Interviewer: The target is a nitroreductase domain-containing protein from Bacillales.

Its sequence is: MTKSFYSAVQSRRSIYGINDEKIISDERIHDVVSLVIKHTPTAFNSQTGRVVVLIGDQHKKFWKLVFESVKQGLAEEKIQSTQSRFQGFAGGYGTVLFFEDYSVVEAFQEKFASVEDHFPVWSHQASGMLQYIVWTALEQEGFGASLQHFYPELSEEVKESWGIQEQWKLIAQLPFGNPISSPKEKLIEPVEHRVVIVK

The starting minibinder is: GITVEELGSEDDNDNIKDLKFTSEKGNILVARIFLDDNGKFKPEEGAVKLFLEKDGKSSIYKLPEPIKTTDVDDVIEELVDLLESLQ

This is the structural model for those sequences.
Amino acid sequence: MTKSFYSAVQSRRSIYGINDEKIISDERIHDVVSLVIKHTPTAFNSQTGRVVVLIGDQHKKFWKLVFESVKQGLAEEKIQSTQSRFQGFAGGYGTVLFFEDYSVVEAFQEKFASVEDHFPVWSHQASGMLQYIVWTALEQEGFGASLQHFYPELSEEVKESWGIQEQWKLIAQLPFGNPISSPKEKLIEPVEHRVVIVK
Amino acid sequence: GITVEELGSEDDNDNIKDLKFTSEKGNILVARIFLDDNGKFKPEEGAVKLFLEKDGKSSIYKLPEPIKTTDVDDVIEELVDLLESLQ
């Protein structure tokens, strides 16, 4: 199966139409995400990534909290479409939450002061790699998913129940589920100005 | 003629319309069209990005002059005419 990686790269798309049909076991989801985080590189092998997978009621609760947070600053005419969007995510099977542990980031900044300004950047770069690989891996298991960037305020009670520590910074979310829509062909800019080999 | 089809994106955005124009000869013009919140085209620099696929090569195509209408259907018609002229 030497070409399965390139097929996964080519086939991964943002899939917004999802439902909660079970595709694989929760144990398999855990194993897939665990495999990915173990093998995603981090600067200085700092291993700053933290992942919480919410399933069922906790997944739906997250999107309710997002809507309540966003609603406060939302123009009246956008409330219904925004609510429908988050109800769509909540209608999926689960959501992967991506955090970076800033206690680790700051510890490396302190230890390696000459490059201290790089560690927050390297942490976000590592999170981007983790997000892409988890996304691609879950779609290879048969899920549809899309990457989201919302930052609701989470109460201490919620953080405790979800195992979120105070120093963890929420970076992104990946709602996923059984795909019920197909993406259209997308615009891909010419590669000639994006990739150059110099000899 | 020229067939026109709407392309998808990695996000749900009403301010961008991506279109693929295919000629009978198999040449392709891909357009990214930027729209305001009312769905109107604003005739300004950078409001259309064009990519031409011809003879197995893809390249950025720069319009010699900006498109001057606010009507998206007129923009589409000008792009159809452009692809025909590039045959």
């Amino acid at each position: 199966m030497t070409k399965s990686f390139y097929s996964a790269v080519q086939s991964r798309r943002s899939i917004y139409g999802i439902n909660d049909e079970k595709i694989i076991s929760d144990e398999r989801i855990h194993d897939v995400v665990s495999l990915v985080i173990k093998h995603t590189p981090t600067a200085f092998n700092s291993q700053t990534g933290r992942v919480v997978v919410l399933i069922g009621d906790q997944h739906k609760k997250f999107w309710k909290l997002v809507f309540e947070s966003v609603k406060q600053g939302l123009a009246e005419e956008k409330i219904q479409s925004t609510q429908s969007r988050f109800q769509g995510f909540a209608g999926g099977y689960g959501t992967v939450l991506f955090f970076e542990d800033y206690s680790v980031v700051e510890a490396f900044q302190e230890k390696f002061a000459s490059v201290e300004d790089h560690f927050p950047v390297w942490s976000h770069q590592a999170s981007g790699m983790l997000q892409y690989i988890v996304w691609t891996a879950l779609e290879q298991e048969g899920f549809g998913a899309s990457l989201q960037h919302f930052y609701p305020e989470l109460s201490e009670e919620v953080k405790e129940s979800w195992g979120i520590q105070e120093q963890w910074k929420l970076i992104a979310q990946l709602p996923f589920g059984n795909p019920i829509s197909s993406p259209k062909e997308k615009l891909i800019e010419p590669v000639e100005h994006r990739v150059v080999i110099v000899k | 003629g020229i067939t026109v089809e709407e392309l998808g994106s990695e996000d749900d955005n009403d301010n961008i319309k991506d279109l693929k124009f295919t000629s009978e000869k198999g040449n392709i013009l891909v357009a990214r069209i930027f729209l305001d919140d009312n769905g109107k085209f604003k005739p300004e620099e950078g409001a259309v990005k064009l990519f031409l696929e011809k003879d197995g090569k893809s390249s950025i195509y720069k319009l010699p002059e900006p498109i001057k209408t606010t009507d998206v259907d007129d923009v589409i018609e000008e792009l159809v005419d452009l692809l025909e002229s590039l045959q």

All structures and binding effects here are computed predictions, not laboratory measurements. What does Val30Lys do in the binder's third strand?

Designer: It is predicted to bind more tightly and becomes the running best. Valine rests against target Leu187. Lysine keeps that contact and adds a salt bridge to target Glu185, probably helping because its long stem can pack while its tip pairs with the acid.

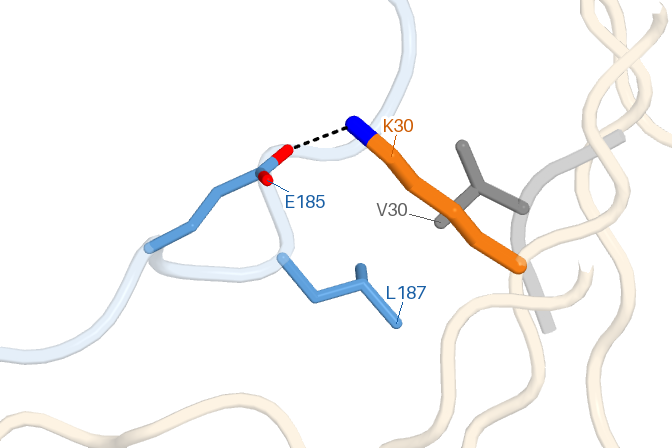
Val30Lys, with the old side chain gray, the new one orange, and target Glu185 and Leu187 blue. Each close-up shows one of several predicted models, with close polar atoms joined by dashes; the description keeps to bonds found in a majority of the models.

Interviewer: And Glu6Asp, in the first strand?

Designer: Predicted affinity is lower. Glutamate only grazes target Lys184, and the shorter aspartate has no lasting contact. Nearby, binder Leu7 loses target Leu187 and binder Gly8 loses its backbone hydrogen bond with target Glu185, suggesting that the adjoining loop shifts.

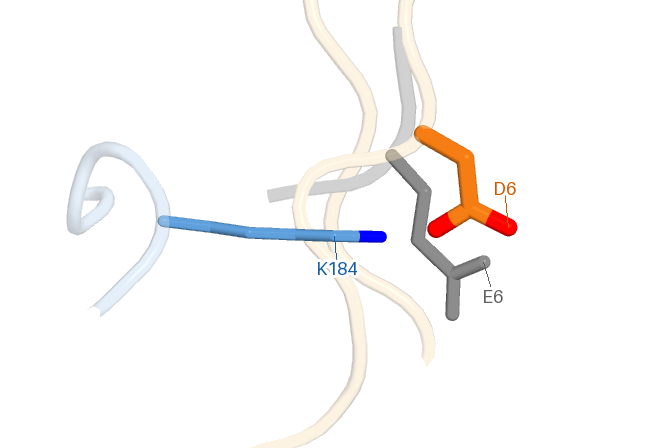
Glu6Asp beside target Lys184.

Interviewer: What about Leu7Lys/Lys49Arg?

Designer: The pair is predicted to be strongly deleterious. Leu7, in the binder's loop, lay against target Glu185 and Leu187, while Lys49, in its fourth strand, paired with target Glu189. The variant cannot be placed reliably, so its contacts are unknown, and neither edit can be blamed alone.

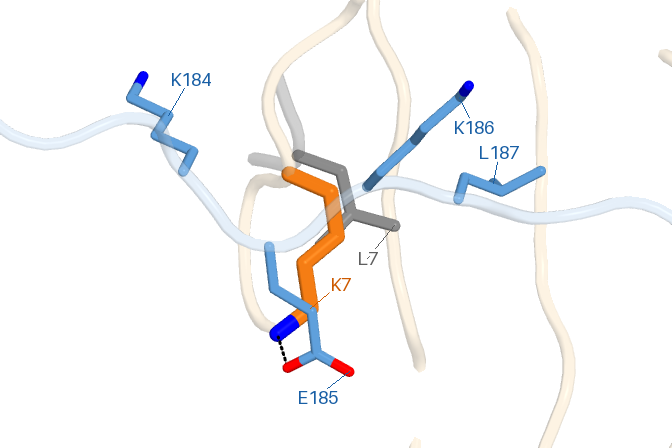
Leu7Lys with target Lys184, Glu185, Lys186 and Leu187.

Interviewer: How does Gly8Asp/Glu10Leu fare in that loop?

Designer: Predicted affinity is higher, and both edits are carried forward. Binder Glu10 had salt bridges to target Arg12, Arg13 and Lys186, plus hydrogen bonds to Ser14 and Tyr16; leucine merely brushes Tyr16. However, binder Asp8 now pairs with target Arg13 and hydrogen-bonds to the Lys184 backbone, keeping glycine's backbone bond with Glu185. Binder Asp11 also gains a salt bridge to target Arg85. The loop seems to trade one set of anchors for another, though the edits' separate effects are unknown.

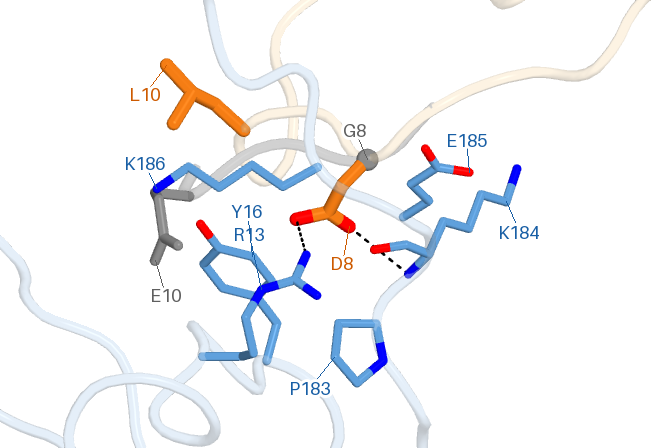
Gly8Asp/Glu10Leu, with the old binder laid onto the new pose, near target Arg13, Tyr16 and Pro183 through Lys186.

Interviewer: What happens with Phe51Ile/Ser58Gln, in the fourth and fifth strands?

Designer: This is predicted to be neutral, so the running best stays. Isoleucine covers target Leu187, Glu189 and Pro190 as phenylalanine did, and glutamine meets target Pro190 as serine did. Much the same surface remains covered, which may explain the result.

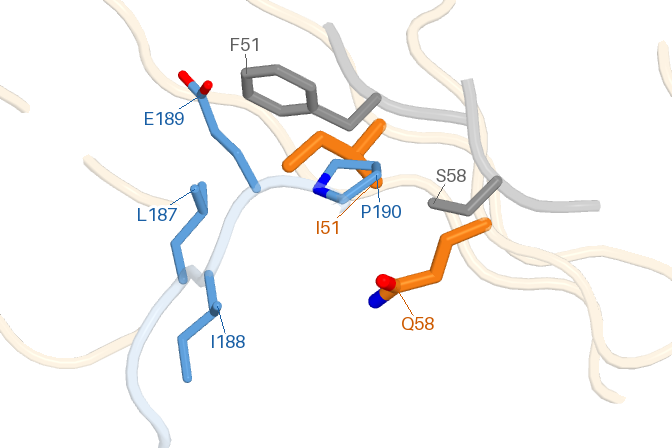
Phe51Ile/Ser58Gln with target Leu187, Ile188, Glu189 and Pro190.

Interviewer: And Asp8Thr?

Designer: It is predicted to bind much more weakly. Threonine still hydrogen-bonds to the target backbone at Lys184 and Glu185, but the salt bridge to target Arg13 becomes an ordinary hydrogen bond. That points to the negative charge as important in this loop arrangement.

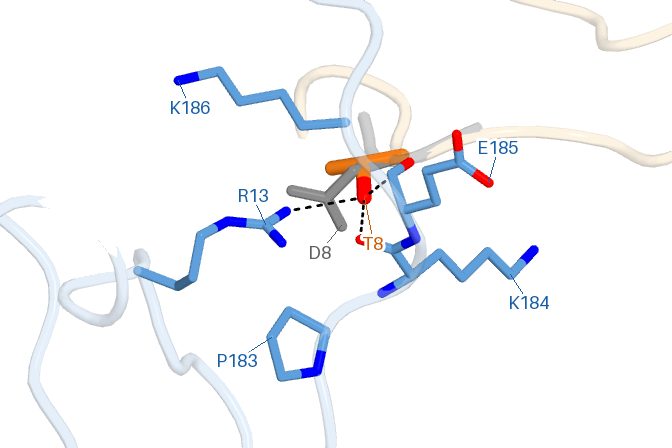
Asp8Thr with target Arg13 and Pro183 through Lys186.

Interviewer: What does Leu7Phe do next door?

Designer: Predicted affinity is far lower. Leucine fitted against target Glu185 and Leu187, whereas the phenylalanine variant has no trustworthy bound arrangement. The rigid ring may not fit there, but there are no new contacts to confirm that.

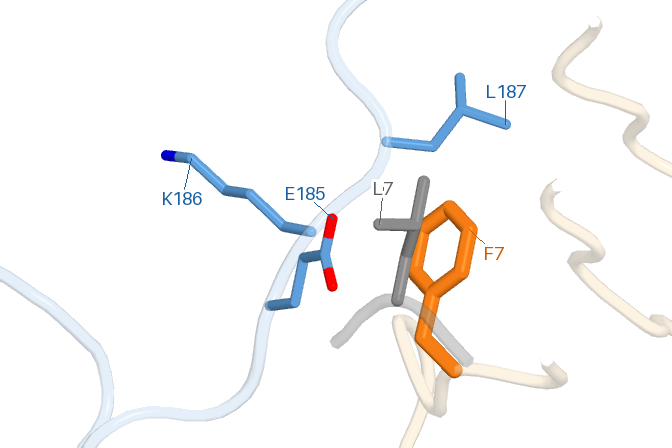
Leu7Phe beside target Glu185, Lys186 and Leu187.

Interviewer: How about Asp12Glu, further along the loop?

Designer: That edit is predicted to be deleterious. Aspartate lies against target Arg85, and glutamate adds a salt bridge to it. But binder Asp11 loses its own bridge to that arginine and its packing against target Tyr16, while binder Asp8 loses its bond to the target Lys184 backbone. The longer acid may compete with its neighbour.

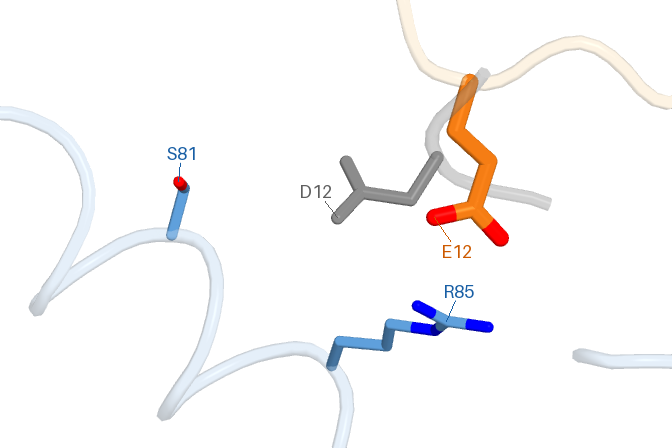
Asp12Glu with target Ser81 and Arg85.

Interviewer: And Glu6Leu?

Designer: The variant is predicted to bind more weakly. In the running best, binder Glu6 forms a salt bridge with target Lys184. Leucine has no charge to offer and hardly reaches that lysine, and binder Asp8's hydrogen bond to the lysine's backbone also disappears.

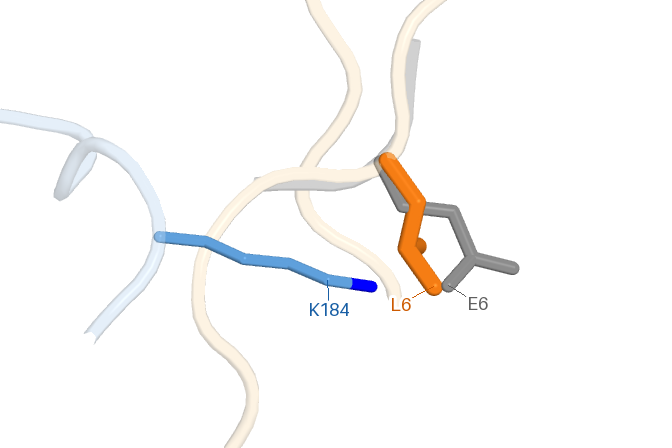
Glu6Leu beside target Lys184.

Interviewer: What comes of Asp11Asn in the loop?

Designer: Predicted affinity drops. Aspartate sits against target Tyr16 and Arg85 and pairs with the arginine's charge; asparagine only skims Tyr16. Since the two side chains are similar in size, the missing charge is the likely cause.

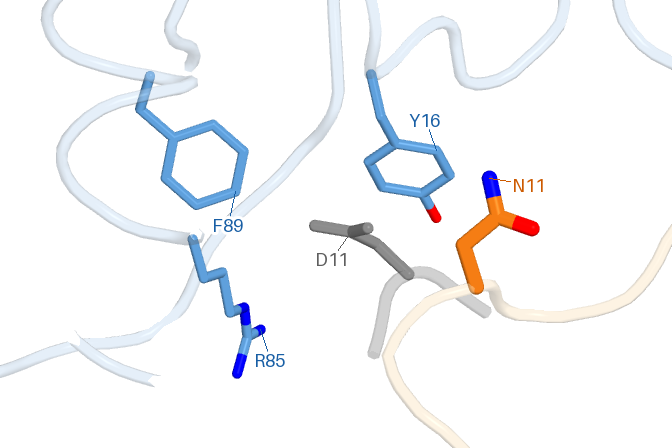
Asp11Asn with target Tyr16, Arg85 and Phe89.

Interviewer: What about Asp8Gln/Phe51Asn?

Designer: Together they are predicted to bind far more weakly. Glutamine keeps the bonds to the target backbone but loses the salt bridge to target Arg13. Asparagine retains target Pro190 but gives up phenylalanine's contacts with Leu187 and Glu189. Binder Asp11 also loses its bridge to target Arg85. The lost charge echoes Asp8Thr, although the reduced packing could contribute too.

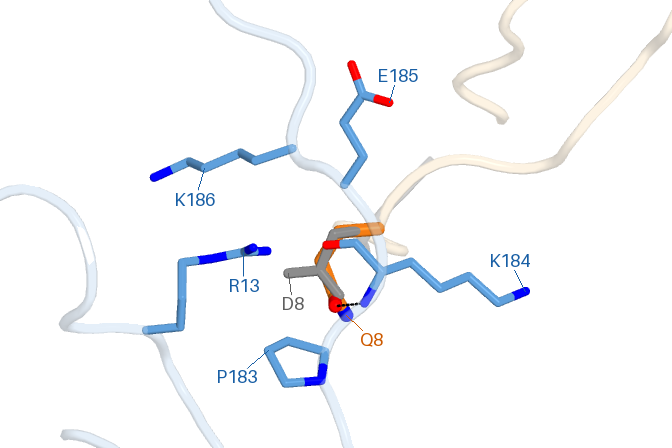
Asp8Gln with target Arg13 and Pro183 through Lys186.

Interviewer: And Ser58Tyr?

Designer: It is predicted to be beneficial and joins the running best. Serine touched only target Pro190. Tyrosine lies along target Ile188, Glu189 and Pro190 and hydrogen-bonds to the Ile188 backbone, while binder Lys30 regains contact with target Leu187. A broad ring with a polar tip plausibly suits this stretch of proline and accessible backbone.

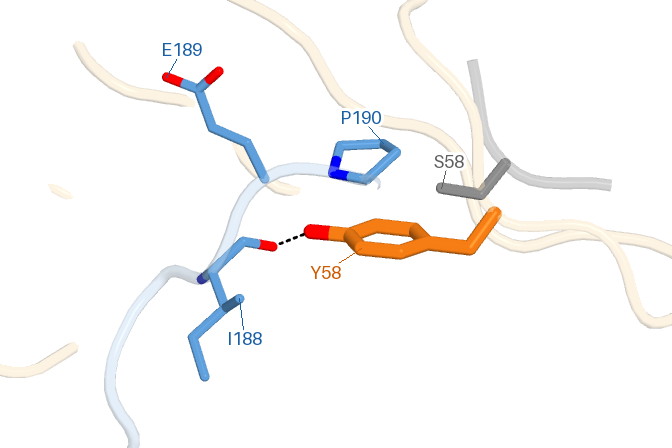
Ser58Tyr with target Ile188, Glu189 and Pro190.

Interviewer: How does Tyr58His compare?

Designer: Predicted affinity is lower, so tyrosine stays. Histidine keeps the hydrogen bond to the target Ile188 backbone and the contacts with Glu189 and Pro190, but no longer packs against Ile188. Tyrosine's larger surface appears to matter beyond the hydrogen bond.

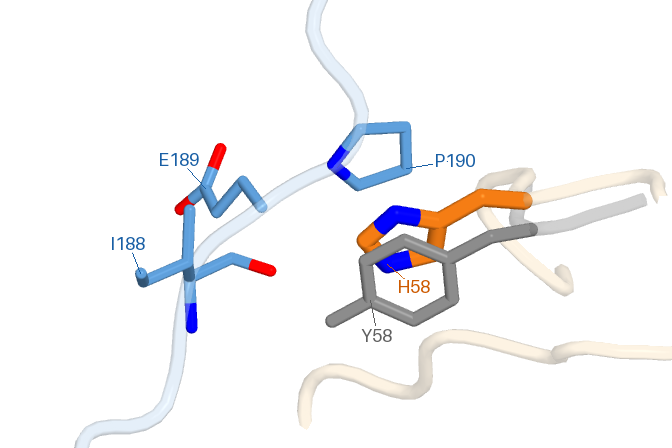
Tyr58His with target Ile188, Glu189 and Pro190.

Interviewer: What does Leu10Ile do?

Designer: Predicted affinity is essentially unchanged, and leucine is retained. It only brushed target Tyr16, and isoleucine makes no consistent contact, so there seems to be little at this position to lose.

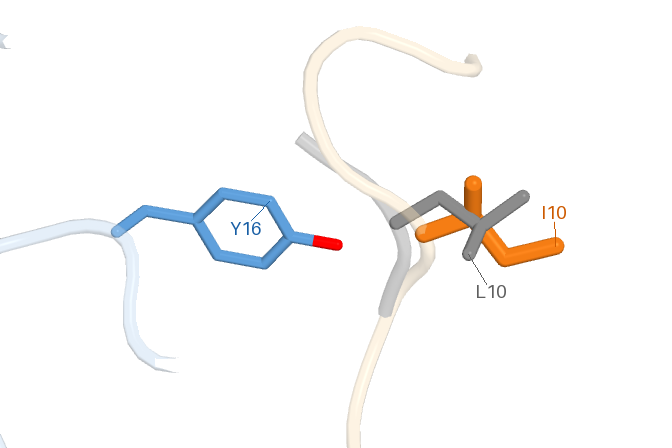
Leu10Ile beside target Tyr16.

Interviewer: And Asp11Ser?

Designer: This variant is predicted to bind more weakly. The small, neutral serine makes only glancing contact with target Tyr16 and Arg85, without aspartate's salt bridge. As with asparagine, binder Asp8 also loses its bond to the target Lys184 backbone, so the acid may help position the wider loop.

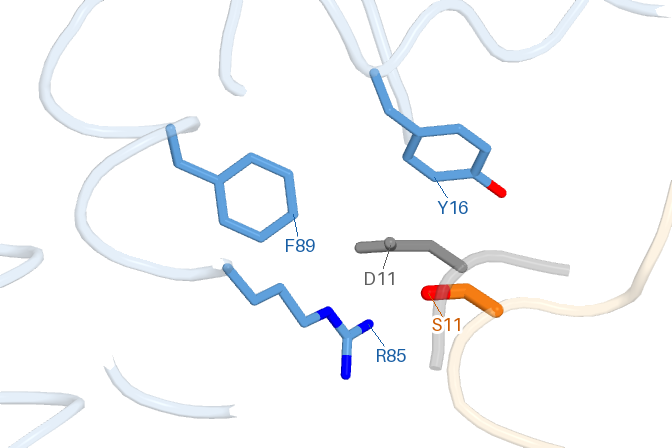
Asp11Ser with target Tyr16, Arg85 and Phe89.

Interviewer: How about Glu5Asp, in the first strand?

Designer: The edit is predicted to be neutral and is not kept. Neither acid holds a contact with the target, and the charge stays the same.

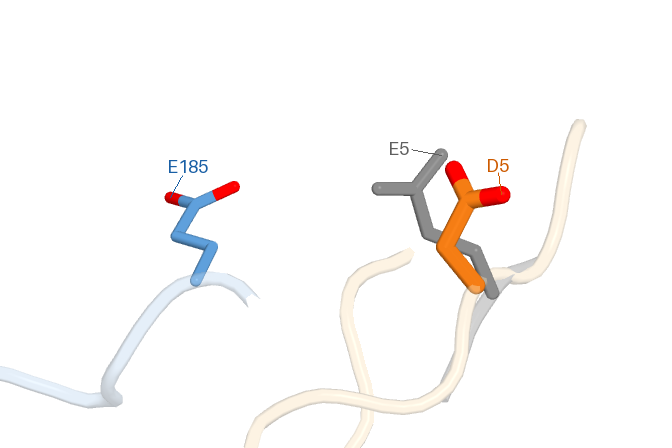
Glu5Asp with target Glu185.

Interviewer: What happens with Leu7Ala/Leu10Lys?

Designer: Predicted affinity falls sharply. The leucines gave packing against target Glu185 and Leu187 and a light touch on Tyr16, respectively, and the variant has no dependable placement. Alanine offers less nonpolar surface, and lysine brings positive charge toward a basic region, so either could be responsible.

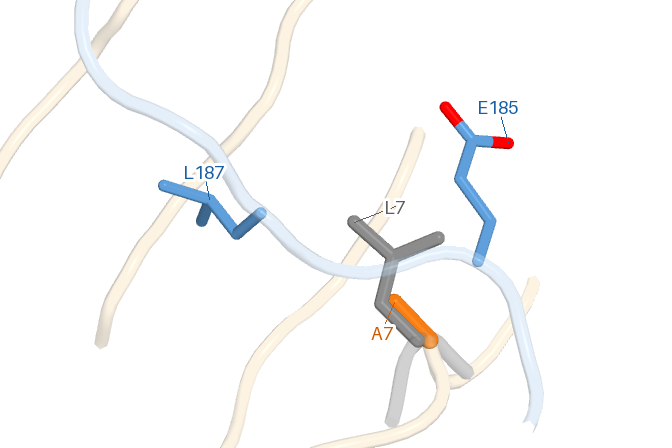
Leu7Ala, with the variant laid onto the earlier design's pose, beside target Glu185 and Leu187.

Interviewer: And Glu5Phe?

Designer: It is predicted to be deleterious. Neither side chain engages the target steadily, so direct contacts don't explain this. Binder Asp8 loses its hydrogen bond to the target Lys184 backbone, which may signal an indirect effect.

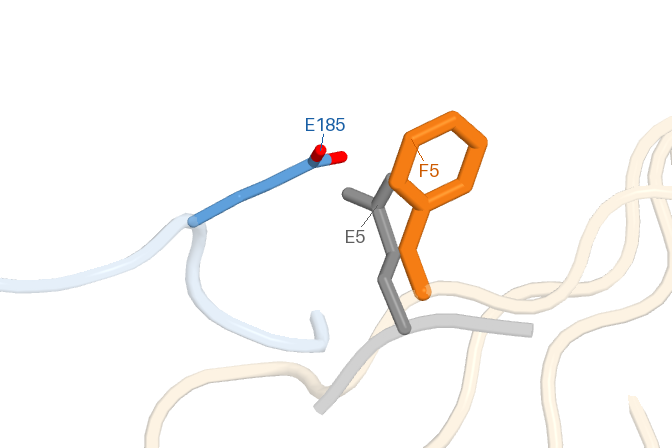
Glu5Phe with target Glu185.

Interviewer: Which design is best overall?

Designer: The one carrying Gly8Asp/Glu10Leu/Val30Lys/Ser58Tyr. It is predicted to bind much more tightly than the start, with a confidently modelled interface.

Its sequence is: GITVEELDSLDDNDNIKDLKFTSEKGNILKARIFLDDNGKFKPEEGAVKLFLEKDGKYSIYKLPEPIKTTDVDDVIEELVDLLESLQ

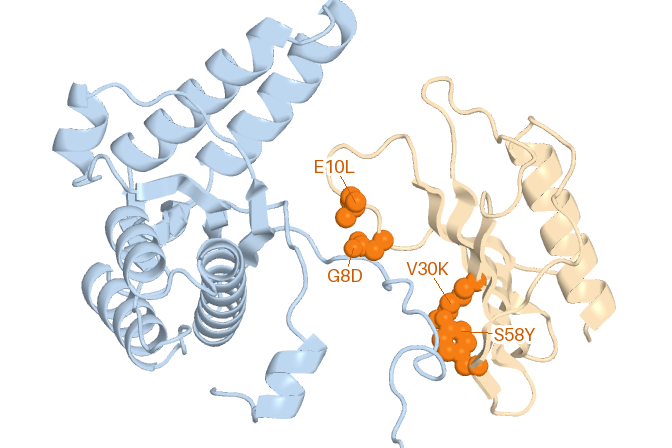
The whole final complex, with the target pale blue, the binder pale orange, and side chains that differ from the start as orange spheres.

Interviewer: What does this target want from a binder?

Designer: The predictions favor an acidic binder segment facing the target's basic residues: Glu6 for target Lys184, Asp8 for target Arg13, Asp11 and Asp12 for target Arg85, and Asp14, which no variant changes, for target Lys78. Asp8 also holds the target backbone. Target Glu185 calls for the opposite charge, supplied by binder Lys20 and Lys30.

They also favor packing along the target loop from Leu187 to Pro190, with leucine at binder position 7, a hydrophobic side chain at 51 and tyrosine at 58. Binder Ile60 extends the contact to target His193.

They disfavor neutral replacements for the acids at binder positions 6, 8 and 11, a shorter acid at 6, a longer one at 12, and phenylalanine at 5, although conservative swaps at 5 and 10 are tolerated. Binder Leu7 is best left alone: every variant that changes it is predicted to bind far more weakly, though only Leu7Phe isolates that position.